# Fitting an antibody to a DUF504 protein

How can an antibody grip a surface where charged side chains sit among hydrophobic ones? Burying a charge costs it its water, while nonpolar patches need covering by a complementary shape. The target, a DUF504 domain-containing protein from Thermoprotei, poses both problems across strands, helices and loops.

Target sequence: MTRKTILGILKEIRYSQVKNKYRIYIKDRMISQGVKVISGEEIAGITQLDQILLVDGTIIPVHRVLRIEADGKVLIDRSTSPGRR

Starting antibody Fv: VH: EVQLVESGGGLVQPGGSLRLSCAASGFTISFKSMTWVRQAPGKGLEWVSVIYIGGGTYYADSVKGRFTISRHNSKNTLFLQMNSLRAEDTAVYYCARGSAPFILDVWGQGTTVTVSS VL: DIQMTQSPSSLSASVGDRVTITCRASQSISTNLNWYQQKPGKAPKLLIFAANLLYTGAPSRFSGSGSGTDFTLTISSLQPEDFATYYCQQDGSTKSTTFGQGTKLEIK

Every structure and binding effect here is computed rather than measured. H: and L: mark the antibody's heavy and light chains, each numbered sequentially, and unprefixed residues belong to the target. Each trial modifies the running best, initially the starting design, and is compared with it. Mutations carry forward only when they improve the prediction.

## Trial 1: H:A100N

What happens when this CDR-H3 alanine becomes asparagine?

Prediction: Affinity falls sharply. H:A100 rests against R23 and hydrogen-bonds to it through the backbone, but the variant has no reliable pose. A larger, polar side chain may not fit so close to the target.

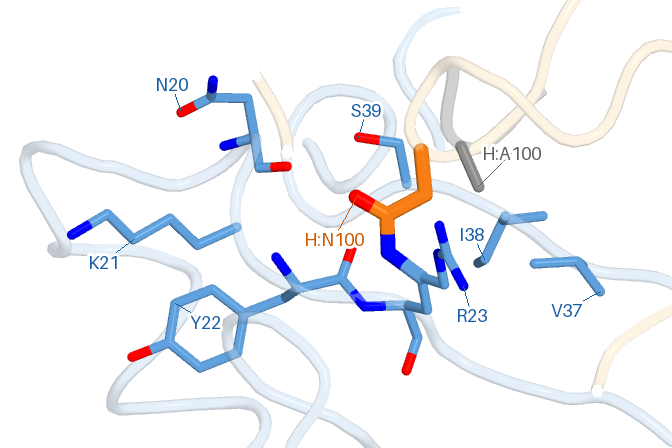
H:A100N near R23, V37 and S39, with the old side chain gray, the new one orange and target residues blue, as in all close-ups. Dashes in these pictures mark polar contacts in a single prediction; some don't hold up in repeat predictions, and the text doesn't count them.

## Trial 2: H:I53H and L:N32T

How do histidine in CDR-H2 and threonine in CDR-L1 fare together?

Prediction: The pair comes out far behind. H:I53 lies against the helix residues E41 and E42, with a backbone hydrogen bond to E41, while L:N32 hydrogen-bonds to R23. No convincing complex emerges, and either mutation could be responsible.

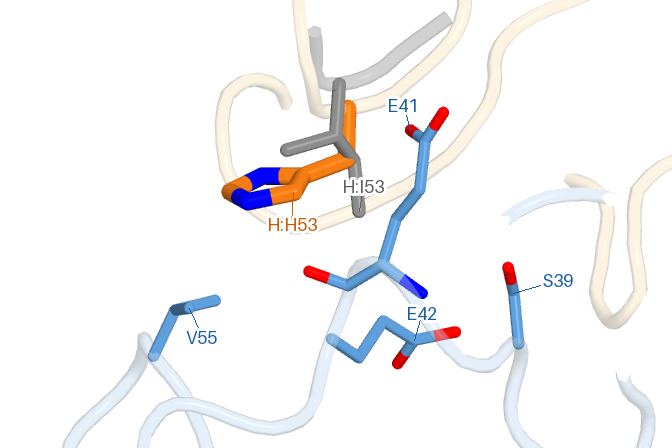
H:I53H beside E41, E42 and V55.

## Trial 3: H:G54L and L:F49Y

What about leucine in CDR-H2 with an added hydroxyl in the light-chain framework?

Prediction: Binding is greatly reduced. H:G54 only grazes E41, whereas L:F49 covers V35 and V37. A hydroxyl might be unwelcome on those valines, but the pose is uncertain and the leucine changes too.

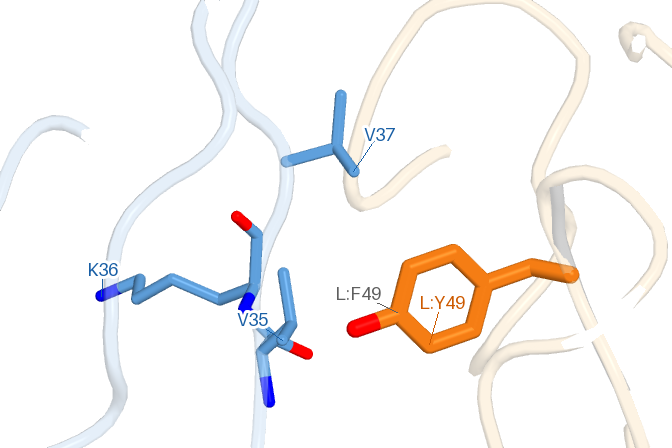
L:F49Y near V35 and V37, overlaid on the earlier pose.

## Trial 4: L:N32Q

Does it matter if this CDR-L1 amide is one carbon longer?

Prediction: Affinity rises, and this becomes the running best. The asparagine's hydrogen bond to R23 gives way to glutamine packing against that arginine. The extra methylene plausibly offers more contact surface while keeping a polar tip.

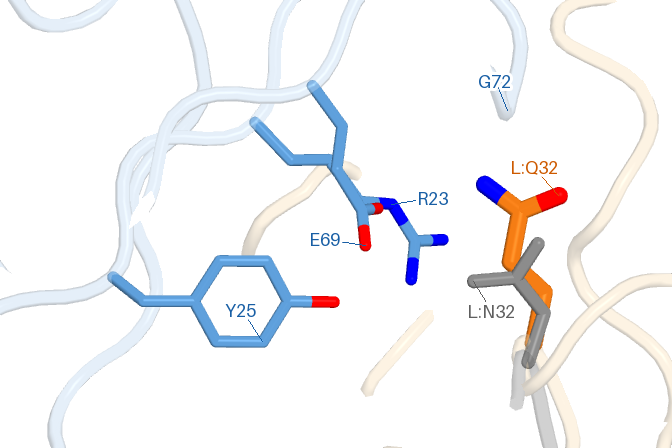
L:N32Q among R23, Y25, E69 and G72.

## Trial 5: H:I29V and L:S30T

What follows from removing a methyl group in CDR-H1 and adding one in CDR-L1?

Prediction: The pair is helpful, so both mutations stay. Neither residue at H:29 touches the target consistently. L:S30 merely brushes G72, but threonine sits against it. That closer fit may explain the gain, although neither mutation is tested alone.

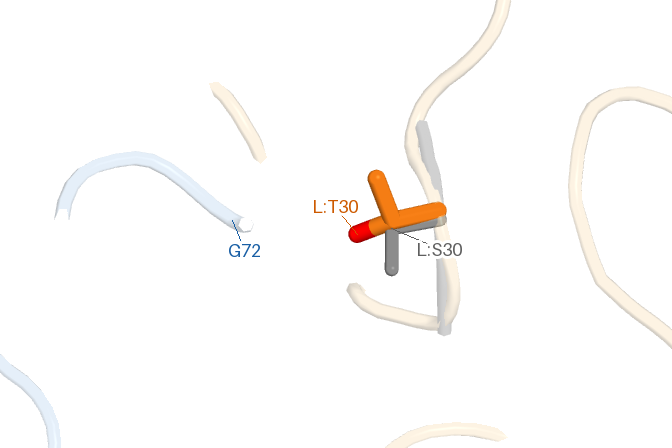
L:S30T next to G72.

## Trial 6: H:I53K

How does a positive charge fare here in CDR-H2?

Prediction: Affinity is much lower. Lysine hydrogen-bonds to the E41 backbone and still lies against E41, but forms no salt bridge and loses isoleucine's contact with E42. Its neighbor H:Y52 lets go of N20 and E41. New packing by H:K32, H:S99 and L:F49 apparently cannot compensate. Nearby acids do not guarantee that a lysine will help.

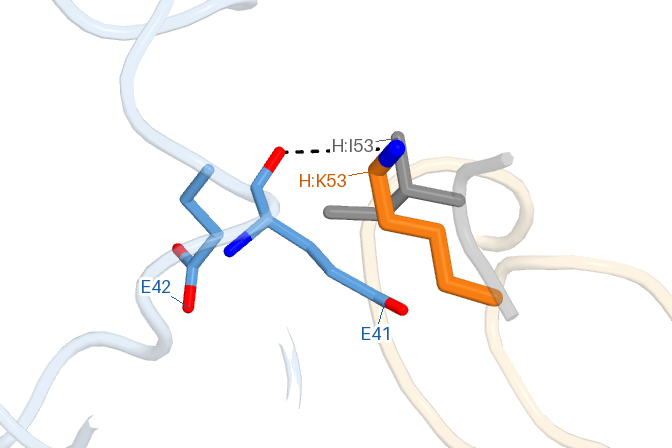
H:I53K with E41 and E42.

## Trial 7: H:G54Y and L:D91S

What if CDR-H2 gains a ring while CDR-L3 loses a charge?

Prediction: This pair comes out ahead and is carried forward. Unlike glycine, H:Y54 packs against E41 and forms a backbone hydrogen bond to it. L:S91 gives up the aspartate's salt bridge with R23 but retains the backbone hydrogen bond.

Elsewhere, H:K32 settles against E42, while H:P101 meets N20 and takes over H:A100's backbone bond to R23. The added packing may outweigh the lost charge pair, though the credit cannot be divided.

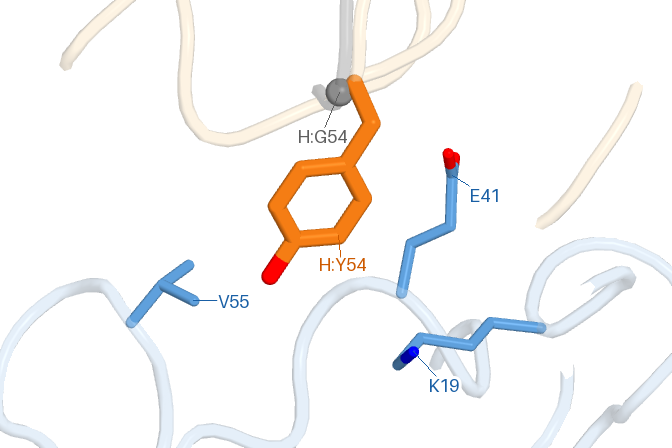
H:G54Y near K19, E41 and V55.

## Trial 8: H:K32H and H:P101H

What do histidines in CDR-H1 and CDR-H3 do?

Prediction: They are very harmful, leaving no dependable pose. H:K32 forms a salt bridge with E42, which a mostly neutral histidine would struggle to replace. H:P101 touches N20 and S39, bonds to R23 through its backbone and probably stiffens the loop. Either loss could matter.

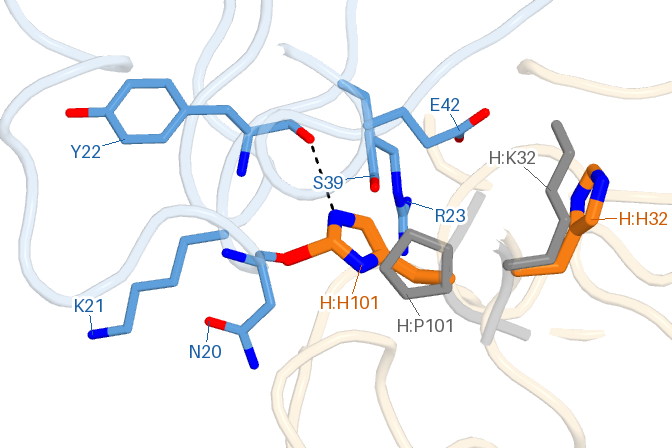
H:P101H and H:K32H with N20, R23, S39 and E42.

## Trial 9: H:F31I

Is one hydrophobic residue as good as another in CDR-H1?

Prediction: Affinity falls. Isoleucine contacts the same loop residues as phenylalanine, V55 and D56, while H:P101 loses touch with N20. A flat ring may cover this patch better, but the contacts alone do not settle it.

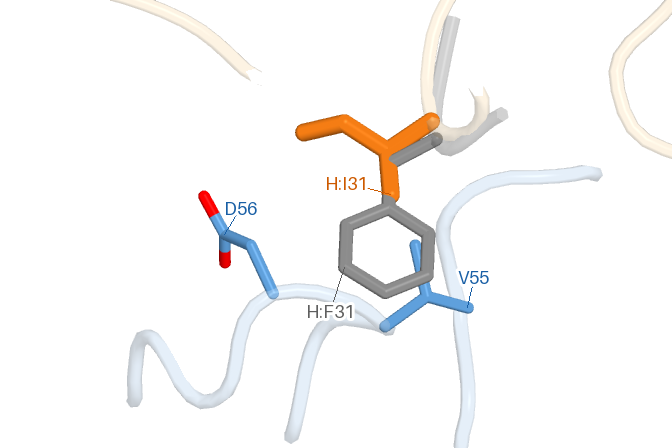
H:F31I beside V55 and D56.

## Trial 10: H:Y52D and L:Q32G

What happens with aspartate in CDR-H2 and glycine in CDR-L1?

Prediction: Binding is drastically reduced, with no trustworthy pose. H:Y52 lies against N20 and E41, so aspartate would bring like charges together. In the running best, L:Q32 now hydrogen-bonds to R23, Y25 and E69, and glycine has no side chain to offer them. Both changes are plausible causes.

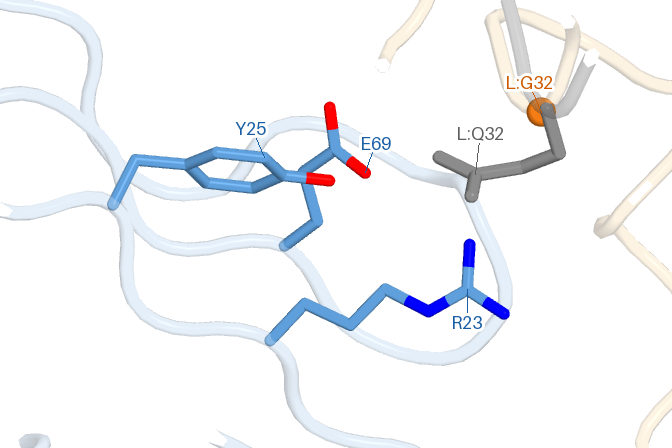
L:Q32G with R23, Y25 and E69.

## Trial 11: H:Y54F and L:S91R

How does removing a CDR-H2 hydroxyl combine with arginine in CDR-L3?

Prediction: The variant finishes far behind and cannot be placed reliably. Phenylalanine keeps the ring that H:Y54 sets against E41. Arginine, however, puts a bulky positive group where L:S91 bonds to the positive R23. Repulsion or crowding is a reasonable but untested explanation.

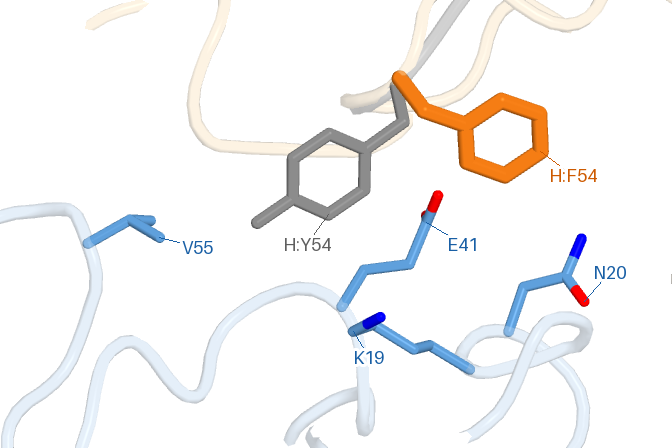
H:Y54F near K19, N20 and E41, overlaid on the earlier pose.

## Trial 12: L:T30K and L:T94S

What comes of replacing threonines in CDR-L1 and CDR-L3?

Prediction: Affinity drops steeply. L:T30 by now only skims G72, and L:T94 rests on N20 and K21. Serine removes a methyl group and lysine adds length and charge, but without a credible pose the size of the loss is unexplained.

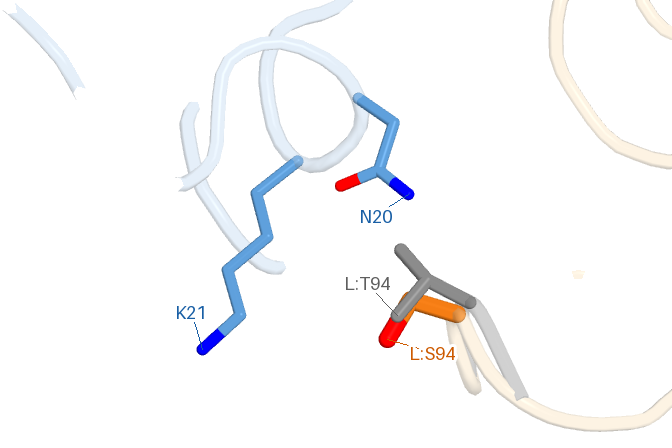
L:T94S near N20 and K21, overlaid on the earlier pose.

## Trial 13: H:F31L and L:T31Y

What if a ring leaves CDR-H1 and another enters CDR-L1?

Prediction: The combination is strongly harmful, and its pose is unresolved. Leucine removes the ring from V55 and D56, as isoleucine did. Tyrosine adds bulk where L:T31 just reaches E69. Their separate effects are unknown.

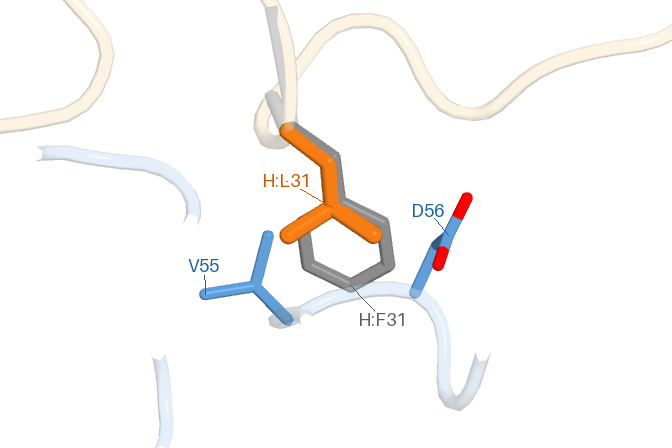
H:F31L near V55 and D56, overlaid on the earlier pose.

## Trial 14: H:Y52V

How does valine compare with this CDR-H2 tyrosine?

Prediction: Affinity is far lower. Tyrosine spans N20 and E41, whereas valine makes no lasting contact. H:I53 and H:Y54 lose their backbone bonds to E41, and H:K32 stops packing on E42. New hydrogen bonds, from H:Y54 to the E41 backbone and from H:A100 to R23, do not make up the difference. The ring seems to help seat the whole loop.

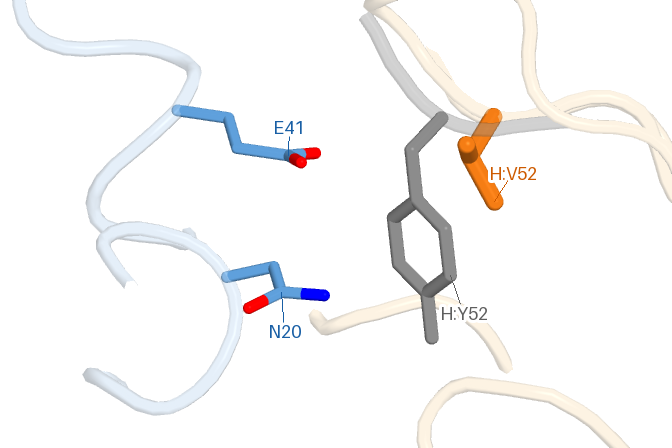
H:Y52V with N20 and E41.

## Trial 15: H:Y52F and H:Y54F

Do these CDR-H2 rings need their hydroxyls?

Prediction: Binding is reduced without them. H:F52 retains the contacts with N20 and E41. H:F54 keeps its backbone bond to E41, but its packing shifts to K19. H:P101 and L:T94 both lose N20, although H:S99, H:A100 and L:T30 gain contacts elsewhere. At least one hydroxyl probably helps position the rings on this polar surface.

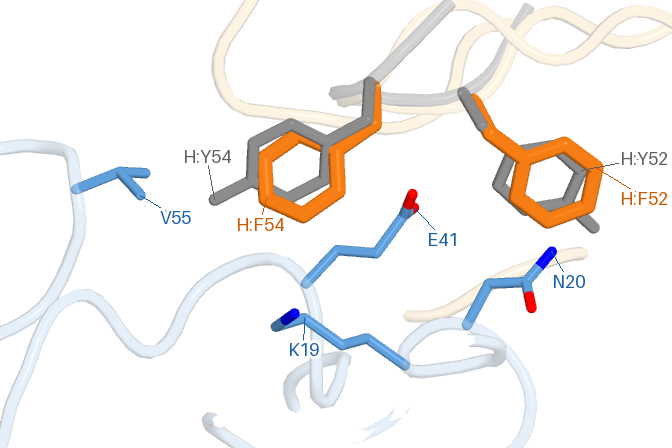
H:Y54F and H:Y52F among K19, N20, E41 and V55.

## Trial 16: H:S99H and L:L53N

What about histidine in CDR-H3 with asparagine in CDR-L2?

Prediction: Affinity falls a long way, and no clear pose remains. H:S99 lightly touches V37, I38, S39 and E42, perhaps leaving little room for a ring. L:L53 covers Y25 and V35, which should suit leucine better than an amide. Either could account for the result.

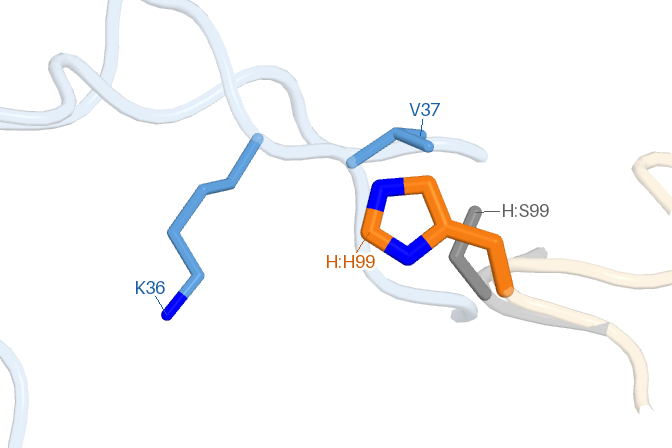
H:S99H beside K36 and V37.

## Trial 17: H:Y54S and H:S99G

How do smaller residues in CDR-H2 and CDR-H3 perform?

Prediction: They come out behind. H:S54 preserves the backbone bond to E41 but not the ring's packing, while H:G99 stays as loosely engaged as serine. H:Y52 loses E41, and H:I53 loses both its bond to E41 and its contact with E42. Despite new contacts from H:A100, L:T30 and L:T31, the looser hold on this helix may be decisive.

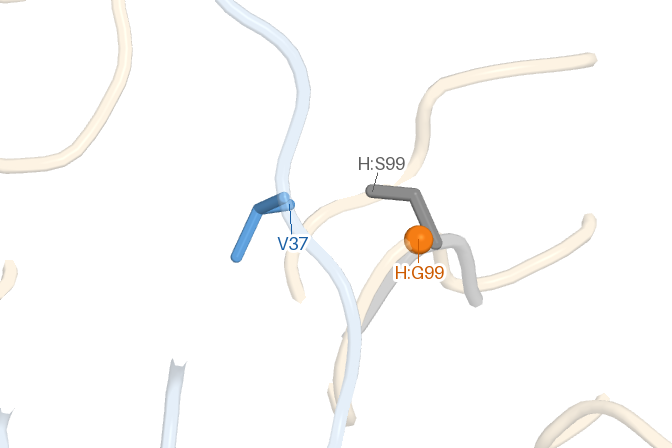
H:S99G next to V37.

## Trial 18: H:I53L and L:G92L

What do leucines in CDR-H2 and CDR-L3 bring?

Prediction: Binding is improved, and both are kept. H:L53 still lies against E41 and E42, though without isoleucine's backbone bond. L:L92 brushes R23, D71 and G72, where glycine had no regular contact. H:Y54 now hydrogen-bonds to the backbone of E41 instead of bonding through its own, and L:T30 bonds to the G72 backbone. Small adjustments in fit may underlie the gain, which belongs to the pair.

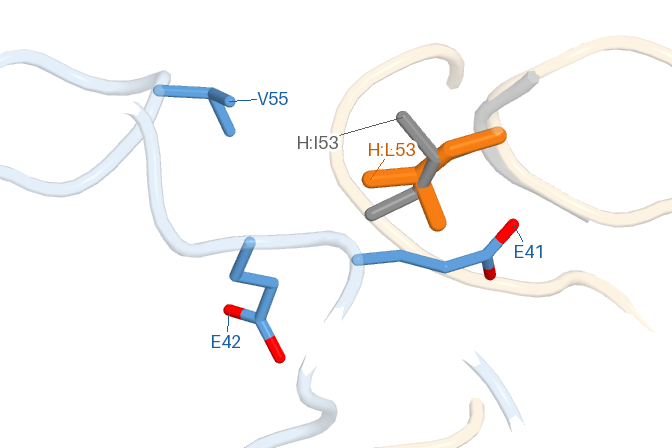
H:I53L near E41, E42 and V55.

## What this target wants

The best design carries H:I29V, H:I53L, H:G54Y, L:S30T, L:N32Q, L:D91S and L:G92L. Its predicted affinity is far higher than the starting design's, and its interface is modelled with confidence.

Final antibody Fv: VH: EVQLVESGGGLVQPGGSLRLSCAASGFTVSFKSMTWVRQAPGKGLEWVSVIYLYGGTYYADSVKGRFTISRHNSKNTLFLQMNSLRAEDTAVYYCARGSAPFILDVWGQGTTVTVSS VL: DIQMTQSPSSLSASVGDRVTITCRASQSITTQLNWYQQKPGKAPKLLIFAANLLYTGAPSRFSGSGSGTDFTLTISSLQPEDFATYYCQQSLSTKSTTFGQGTKLEIK

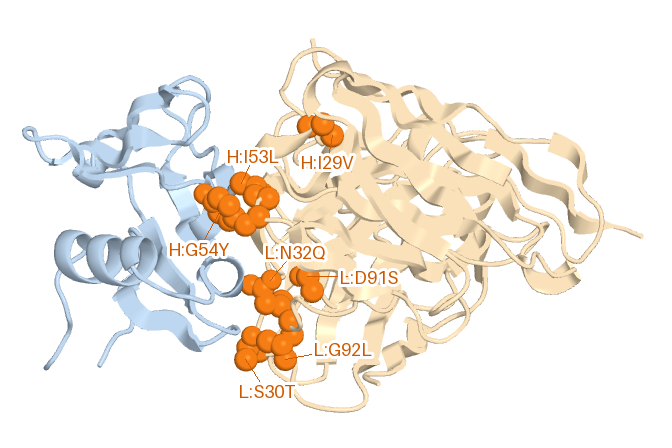
The final complex, with the target pale blue, the binder pale orange and side chains that differ from the start shown as orange spheres.

Around E41 and E42, the predictions favor shape-matched packing: tyrosines at H:52 and H:54, with a branched aliphatic residue at H:53. H:K32 supplies the salt bridge to E42, and phenylalanine is preferred at H:31, over V55 and D56.

Around R23, they favor glutamine at L:32, whose amide also reaches Y25 and E69, along with compact residues at H:100, H:101 and L:91. Backbone hydrogen bonds serve this arginine in the best model without a salt bridge. L:F49, L:L53 and H:I103 provide hydrophobic cover for the strand patch of Y25, V35 and V37, while threonines at L:30 and L:94 meet G72 and N20.

The clearest changes to avoid, because each lowers predicted affinity on its own, are asparagine at H:100, lysine at H:53, valine at H:52 and isoleucine at H:31. Preferences drawn from paired mutations, or from contacts alone, are less certain.